The target is flavodoxin from the Terrabacteria group.

Target sequence: MKKLAVVFWTGTGNTENMANAIIEGANCLNTENDLFFSDDFNANMIDDYEVIAFGCPAMGDEELEDSFEELFESCEDKLPNKKVALFGSYEWNNGEWMEEWTKRTKDLGAILVTDSLAVYDNPSDEDLEKCREFGIACAKA

Starting minibinder sequence: NRAARRRLRRFLRSFRIFLRSDRKMRRKMRKSGGSKRSKKKRRKFRRRSARNLAWYRRMYPELVRQL

Folding the sequences together gives this model.
């Protein structure tokens, strides 16, 4: 069993920049960690990892992107007692999609191993430090 | 003002990305079968698609007004 899968969708590249920093942070530990575009991940792979970090930006009126929503829904039966972490970027609201997504994930019975991470627009150097810390937390969980 | 123009540009970029993503998902839903589960997924997708499109259409004139 590997330690961490970082699974993300990105539109403008902001969430991808977060995902890269997250995996960079996790890779400072002596653990096996993999990075996936959402199209390359499916629910059958969940049991291969101790921790899943899901990443998706806010789209429309505080929603997950449609293909990522379908992926996440397909994973829901495997989330009870699963170690999970959530991250993403937003461009025009206050990060409310992340609050809703966090509640949804907790209600499914997942164990959120670190605070969900929402970043406004293109991540700053300070935001990328938070992403590296987020990755370290996932790799230690 | 410059902040308003930046917000509008980001909004339009998000709208283009939404439309491309929505088109890809619509093609996927046309290929899905006639099972009860598949029909439920298509209904959920149609509701989400319509809601998001309405939101983009409603927000556009609001952002233009701020210029």
């Amino acid at each position: 069993m590997k330690k961490l899968a970082v699974v993300f969708w990105t539109g403008t590249g902001n969430t991808e920049n977060m995902a890269n920093a997250i995996i960079e942070g996790a890779n400072c530990l002596n653990t096996e960690n993999d990075l996936f575009f959402s199209d390359d991940f499916n629910a059958n792979m969940i049991d291969d990892y101790e921790v899943i970090a899901f990443g998706c930006p806010a789209m429309g009126d505080e929603e997950l992107e449609d293909s990522f929503e379908e992926l996440f829904e397909s994973c829901e039966d495997k989330l009870p007692n699963k170690k999970v972490a959530l991250f993403g970027s937003y461009e025009w609201n206050n990060g409310e999609w992340m609050e809703e997504w966090t509640k949804r994930t907790k209600d499914l019975g997942a164990i959120l191993v670190t605070d969900s991470l929402a970043v406004y627009d293109n991540p700053s150097d300070e935001d990328l430090e938070k992403c590296r810390e987020f990755g370290i937390a996932c790799a230690k969980a | 003002n410059r902040a308003a123009r930046r917000r509008l540009r980001r909004f339009l970029r998000s709208f283009r990305i939404f439309l491309r993503s929505d088109r890809k998902m619509r093609r996927k839903m046309r290929k899905s079968g006639g099972s009860k589960r598949s029909k439920k997924k298509r209904r959920k997708f149609r509701r989400r698609s319509a809601r998001n499109l309405a939101w983009y259409r409603r927000m556009y004139p609001e952002l233009v007004r701020q210029l």

All structures and binding changes here are computed predictions, not laboratory measurements.

## Mutant 1: K41R and R51F

Should we worry that the binder substitutions K41R and R51F might wreck binding?

Prediction: Yes, binding is expected to worsen. In the binder's second helix, K41 only grazes target E70, while R51 forms a salt bridge with target E63. Phenylalanine cannot keep that charge pair, a plausible cost, though the mutant has no reliable modelled pose to confirm it. The starting design remains the parent, the design to beat.

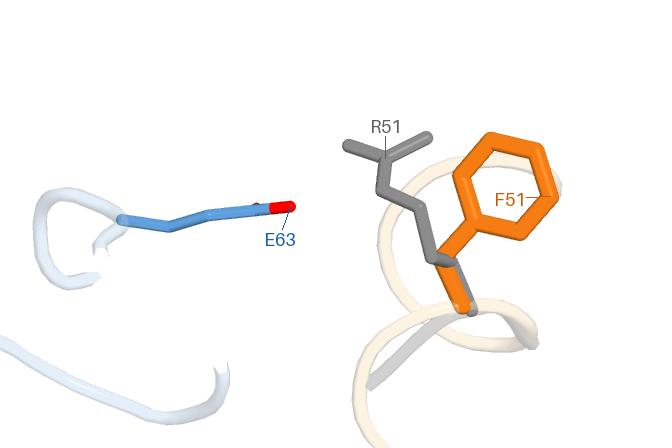
R51F overlaid on the parent's pose near target E63, with the old side chain gray, the new one orange and the target blue. Throughout, dashed lines are the polar contacts of just the one model drawn; only those that persist from model to model count as bonds in the text.

## Mutant 2: K44N and R51H

Are K44N and R51H likely to harm binding?

Prediction: Yes, they are likely harmful, so the parent stays. On helix 2, K44 pairs with target E73 and R51 with target E63. The mutant's placement is uncertain, but neutral asparagine and mostly uncharged histidine would presumably attract these glutamates less.

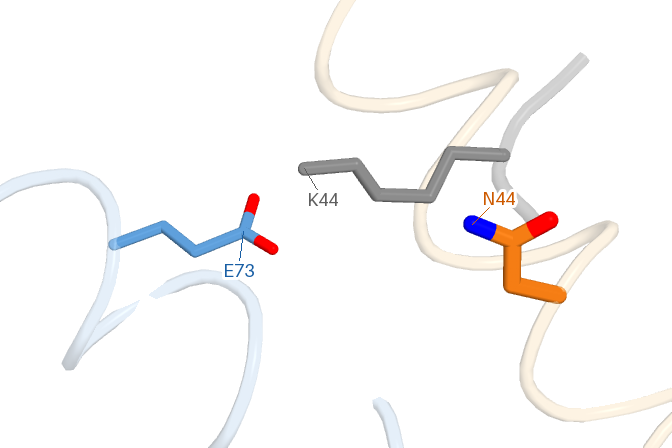
K44N overlaid on the parent's pose, beside target E73.

## Mutant 3: S14H and R65A

What is the binding verdict on S14H with R65A?

Prediction: Favorable, with much stronger binding expected. On helix 1, S14 rests against target W92, whereas the larger histidine reaches target M59. Binder R7 now meets target W92, and binder N52 gains a hydrogen bond to the target's D61 backbone. Position 65 on helix 2 makes no lasting contact before or after, so histidine is the likelier contributor, although neither substitution is tested alone. Both carry forward in the new parent.

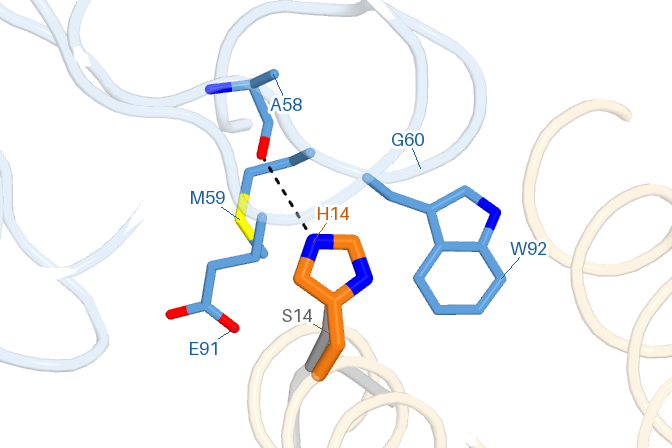
S14H among target A58, M59, G60, E91 and W92.

## Mutant 4: R7Y and M25K

How would you categorise R7Y with M25K: affinity-enhancing, affinity-reducing or affinity-neutral?

Prediction: Affinity-reducing, so neither is kept. Both sit on helix 1, where position 7 touches target W92 as either residue. M25 lies against target D66, S67 and E70, and lysine trades that packing for a salt bridge to E70. Binder R10 gains a hydrogen bond to target Y120, but binder K28, K44 and N52 lose their links to target E70, E69 and D61, respectively. The losses apparently outweigh the gains.

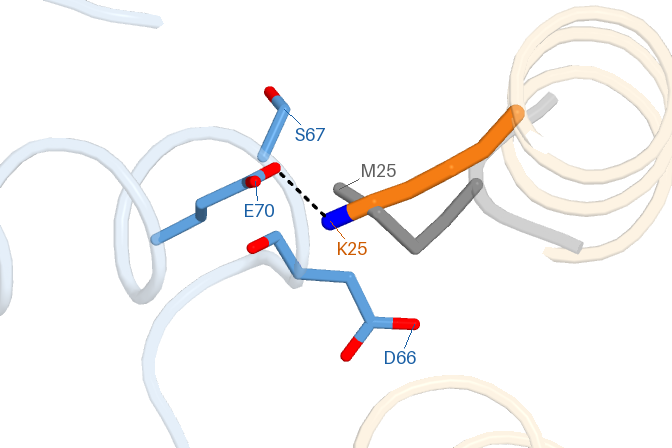
M25K beside target D66, S67 and E70.

## Mutant 5: I17F and R51M

True or false: I17F with R51M would cost the binder some binding?

Prediction: True, a large loss is expected, and both are dropped. I17 on helix 1 sits against target G11, where a phenyl ring may be too bulky. Methionine also removes the charge that pairs binder R51 with target E63. No dependable pose emerges, and either substitution could be responsible.

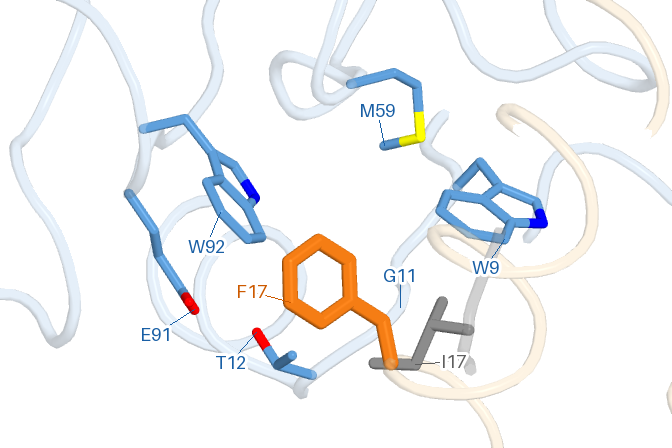
I17F among target W9, G11, T12, M59, E91 and W92.

## Mutant 6: K28Y and F45L

Is the mutant with K28Y and F45L worth pursuing for binding?

Prediction: No, it is computed to bind far worse. In the parent, K28 on helix 1 forms a salt bridge with target E70, and F45 on helix 2 leans on target D66. Losing the charge, the broad ring or both may matter, but the new contacts cannot be assigned.

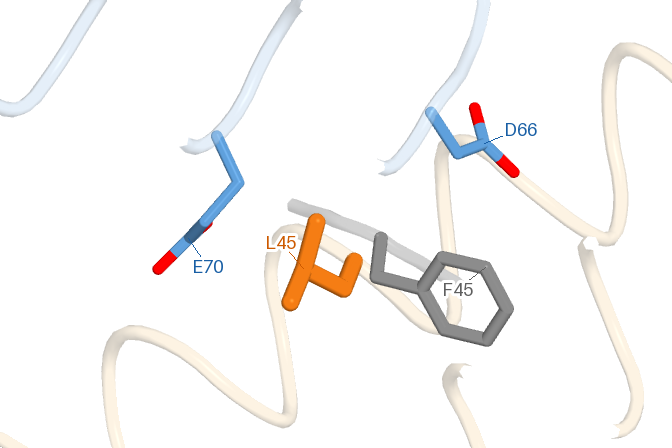
F45L near target D66 and E70.

## Mutant 7: K24R and Y56M

Is there reason to fear that K24R and Y56M might spoil binding?

Prediction: Yes, binding should worsen sharply, so the parent stands. K24 on helix 1 merely brushes target D39, and arginine preserves its charge. Y56 on helix 2 covers target G60 and hydrogen-bonds to its backbone. Losing tyrosine seems the likelier cause, though the mutant cannot be placed reliably.

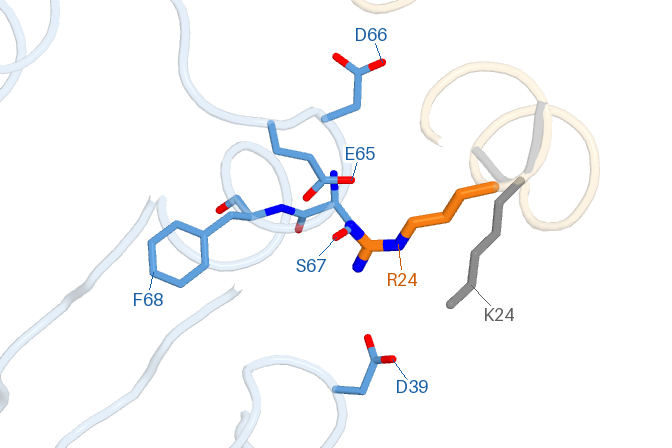
K24R overlaid on the parent's pose, near target D39, E65, D66, S67 and F68.

## Mutant 8: K40R

Is K40R likely to be harmful to binding?

Prediction: No, it is likely beneficial, and this mutant becomes the parent. Neither lysine nor arginine at this helix 2 position holds a steady contact, so direct interactions do not explain the gain. Its neighbor K41 acquires a salt bridge with target E70, which suggests an indirect effect.

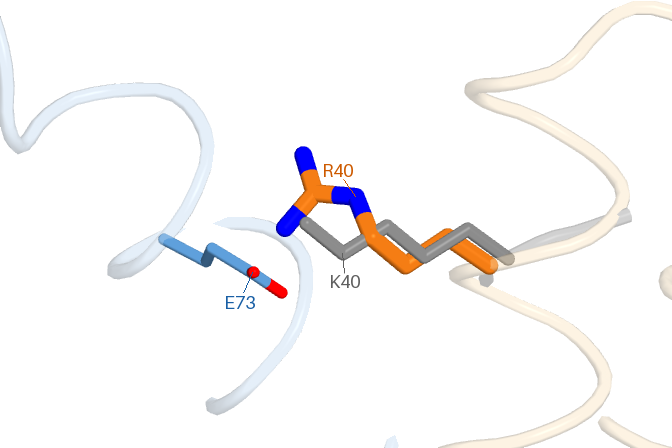
K40R shown with target E73.

## Mutant 9: R48N

What verdict would you give R48N?

Prediction: Unfavorable, with weaker binding expected. From helix 2, R48 forms salt bridges with target E63 and D66, hydrogen-bonds to the L64 backbone and lies against E69. The short, neutral asparagine scarcely reaches E63. Binder H14 and M25 gain packing, but binder W55 loses its hydrogen bond to target D61. Arginine's reach and charge both appear useful, and it stays.

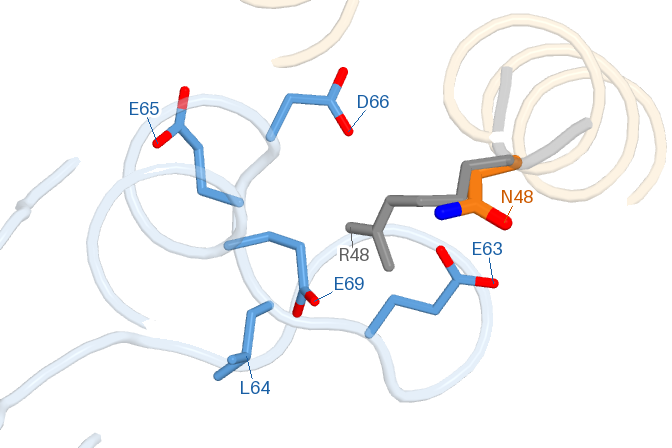
R48N facing target E63, L64, E65, D66 and E69.

## Mutant 10: M25Y

Is M25Y affinity-enhancing, affinity-reducing or affinity-neutral?

Prediction: Strongly affinity-enhancing, making this the new parent. Tyrosine keeps methionine's packing against target D66 and S67, extends it to E70 and hydrogen-bonds to that glutamate. A broad ring tipped with a hydroxyl seems well suited to this polar patch. Elsewhere, binder R10 engages target Y120 and binder H14 meets target W92, although binder W55 and Y56 give up hydrogen bonds to target D61 and G60.

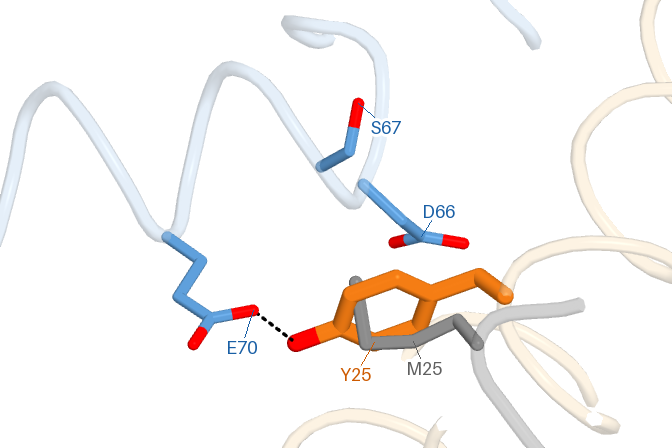
M25Y beside target D66, S67 and E70.

## Mutant 11: S21L

True or false: S21L would loosen the binder's hold?

Prediction: True, much of the modelled binding is lost, so serine stays. S21 on helix 1 nestles against target W9 and E65 and hydrogen-bonds to E65. Leucine has no hydroxyl and needs more room, which may explain why no convincing complex emerges.

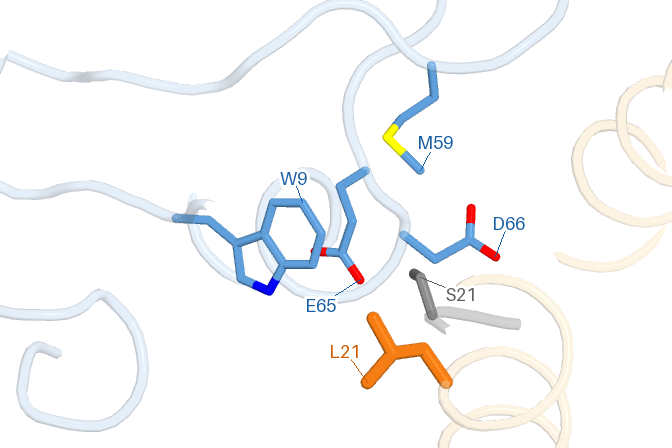
S21L among target W9, M59, E65 and D66.

## Mutant 12: R13Y and N52K

Is R13Y with N52K worth taking further?

Prediction: No, it should bind far worse. R13 on helix 1 pairs with target D121, while N52 on helix 2 hydrogen-bonds to target E63 and the D61 backbone. Tyrosine removes a charge, and lysine may be too long to replace the amide. With the pose uncertain, neither can be singled out.

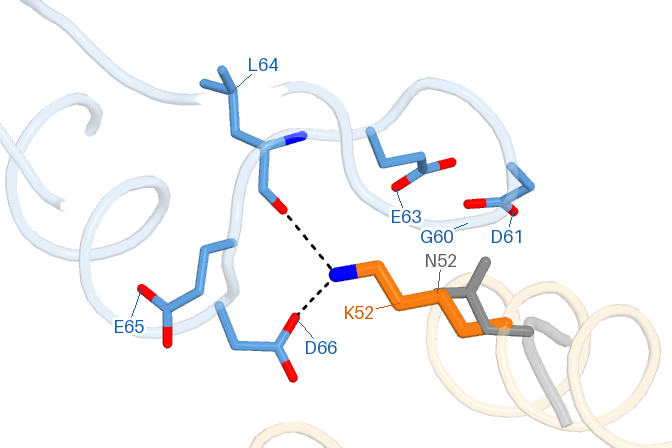
N52K near target G60, D61 and E63 through D66.

## Mutant 13: R48Y

Should we be concerned that R48Y might ruin binding?

Prediction: Yes, a steep decline is expected, and arginine is retained. Tyrosine cannot reproduce R48's salt bridges to target E63 and D66. The mutant's contacts are unresolved, but as with asparagine, lost charge is a likely cause, and the rigid ring may also fit poorly.

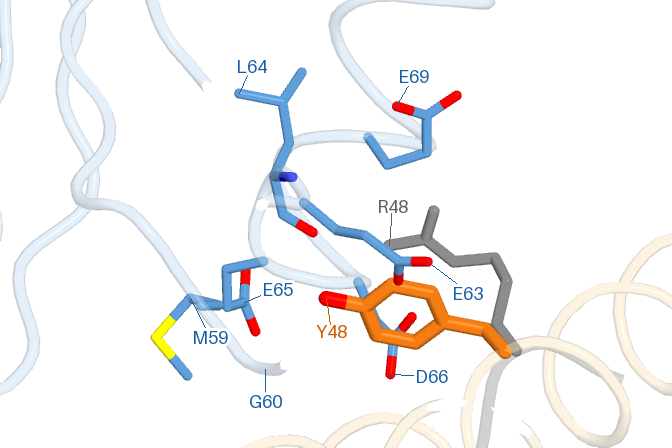
R48Y overlaid on the parent's pose, near target E63, L64, D66 and E69.

## Mutant 14: R20E and M59K

Are the binder substitutions R20E and M59K likely to hurt binding?

Prediction: Yes, they are likely very harmful, and neither is kept. R20 on helix 1 hydrogen-bonds to the target's G11 backbone, while the binder's own M59, on helix 2, only skims target W92. No trustworthy pose results, but glutamate cannot donate that bond and may be repelled by this acidic target.

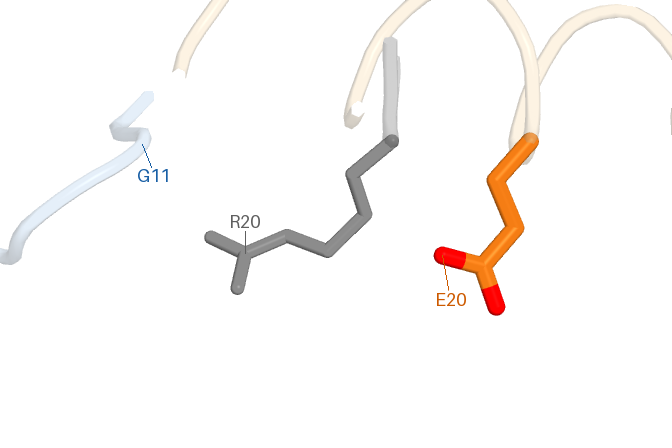
R20E overlaid on the parent's pose, beside target G11.

## Mutant 15: H14P

What is the binding verdict on H14P?

Prediction: Unfavorable, with far weaker binding expected, so histidine stays. H14 fits against target M59, E91 and W92 and hydrogen-bonds to the G60 backbone. Proline removes the imidazole ring and may distort helix 1, either of which could account for the mutant's uncertain placement.

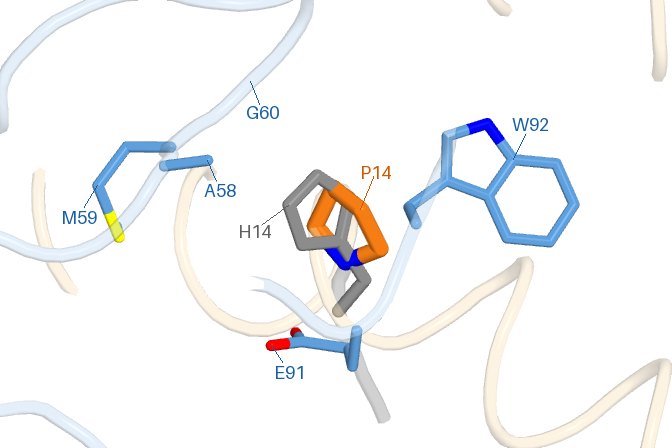
H14P overlaid on the parent's pose, among target A58, M59, G60, E91 and W92.

## Mutant 16: R10Y and Y56R

Would you class R10Y with Y56R as enhancing, reducing or preserving affinity?

Prediction: Strongly affinity-reducing, so both are dropped. R10 on helix 1 lies against target Y120, hydrogen-bonds to it and forms a salt bridge with target D121, while binder Y56 covers target G60. Net charge is unchanged, which suggests that where the charge sits matters, though the new contacts are unknown.

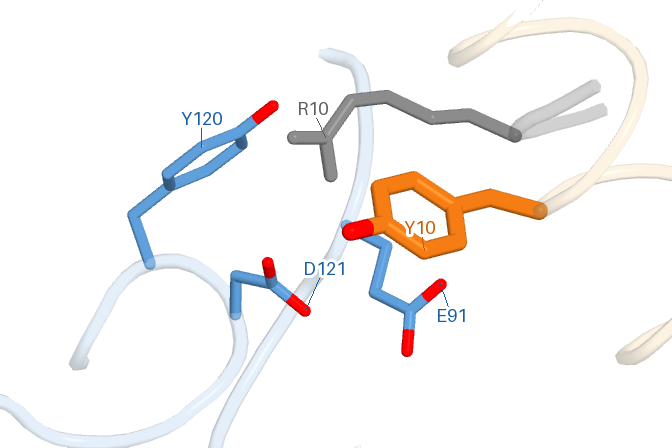
R10Y near target E91, Y120 and D121.

## Mutant 17: R20L

True or false: R20L would sacrifice some binding?

Prediction: True, the computed loss is large, and the parent stands. Leucine's side chain cannot donate arginine's hydrogen bond to the target's G11 backbone, and the mutant has no well-defined pose. This single substitution suggests that losing R20 is costly even without introducing a negative charge.

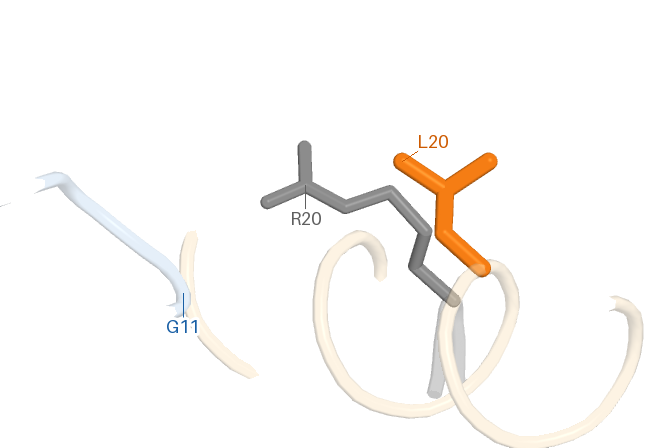
R20L beside target G11.

## Mutant 18: Y25R

Is the Y25R mutant worth pursuing?

Prediction: No, it is modelled to bind far worse. Arginine still touches target D66, S67 and E70 and replaces the hydrogen bond to E70 with a salt bridge, so local contacts do not explain the drop. Elsewhere, binder R13 trades target D121 for T12, and binder S21 loses its packing against target W9 and E65, although binder Y56 regains its hydrogen bond. Tyrosine may help seat the whole helix.

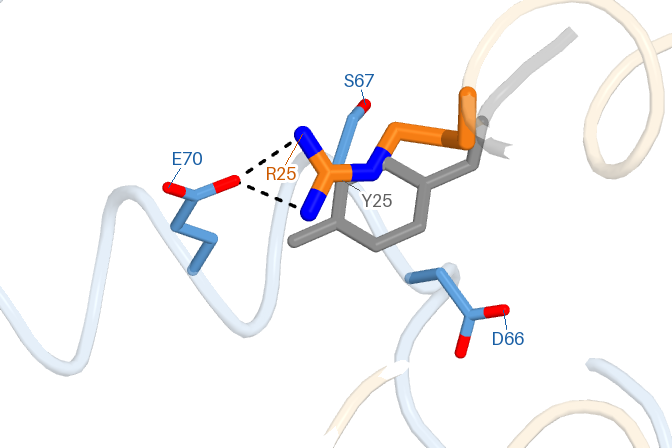
Y25R beside target D66, S67 and E70.

## Mutant 19: N52G

Should we worry that N52G might undo binding?

Prediction: Yes, binding is expected to worsen greatly, so asparagine stays. Glycine removes the amide that bonds to target E63 and the D61 backbone, and it tends to destabilize helices. Either effect could explain why the mutant cannot be placed with confidence.

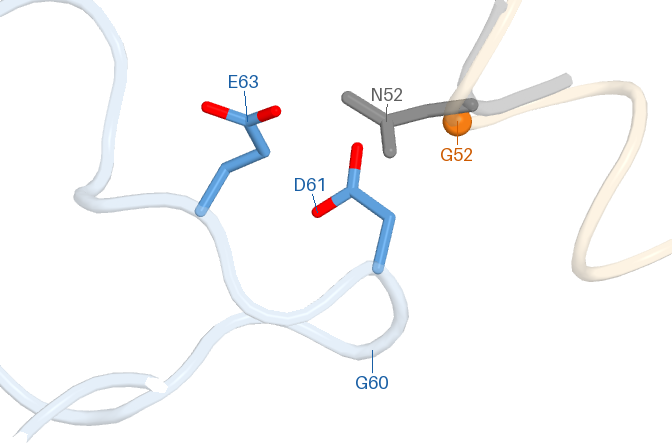
N52G near target G60, D61 and E63.

## What the predictions favor

The best design carries S14H, M25Y, K40R and R65A. It is predicted to bind far better than the start, with a confidently modelled interface.

Final sequence: NRAARRRLRRFLRHFRIFLRSDRKYRRKMRKSGGSKRSKRKRRKFRRRSARNLAWYRRMYPELVAQL

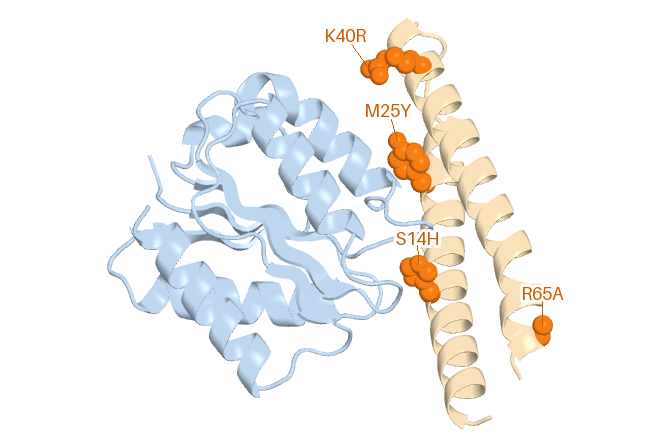
The final complex, with the target pale blue, the binder pale orange and the side chains that differ from the start as orange spheres.

Against this acidic target, the predictions favor long, positive side chains in particular places. The clearest cases are binder R48, facing target E63 and D66, and binder R20, at the target's G11 backbone. Paired substitutions suggest keeping binder R10, R13, K28, K44 and R51, along with the packing residues I17, F45 and Y56. Arginine is also preferred to lysine at binder position 40, perhaps indirectly.

Shape and hydrogen bonding appear to matter alongside charge. The favored binder has histidine at 14 against target M59 and W92, a small serine at 21 beside target E65, tyrosine at 25 across target D66, S67 and E70, and asparagine at 52 by target D61 and E63. The predictions argue against removing the interface arginines, crowding position 21, putting proline or glycine at helical contact sites, or placing lysine or arginine at 25 simply because the target is acidic there.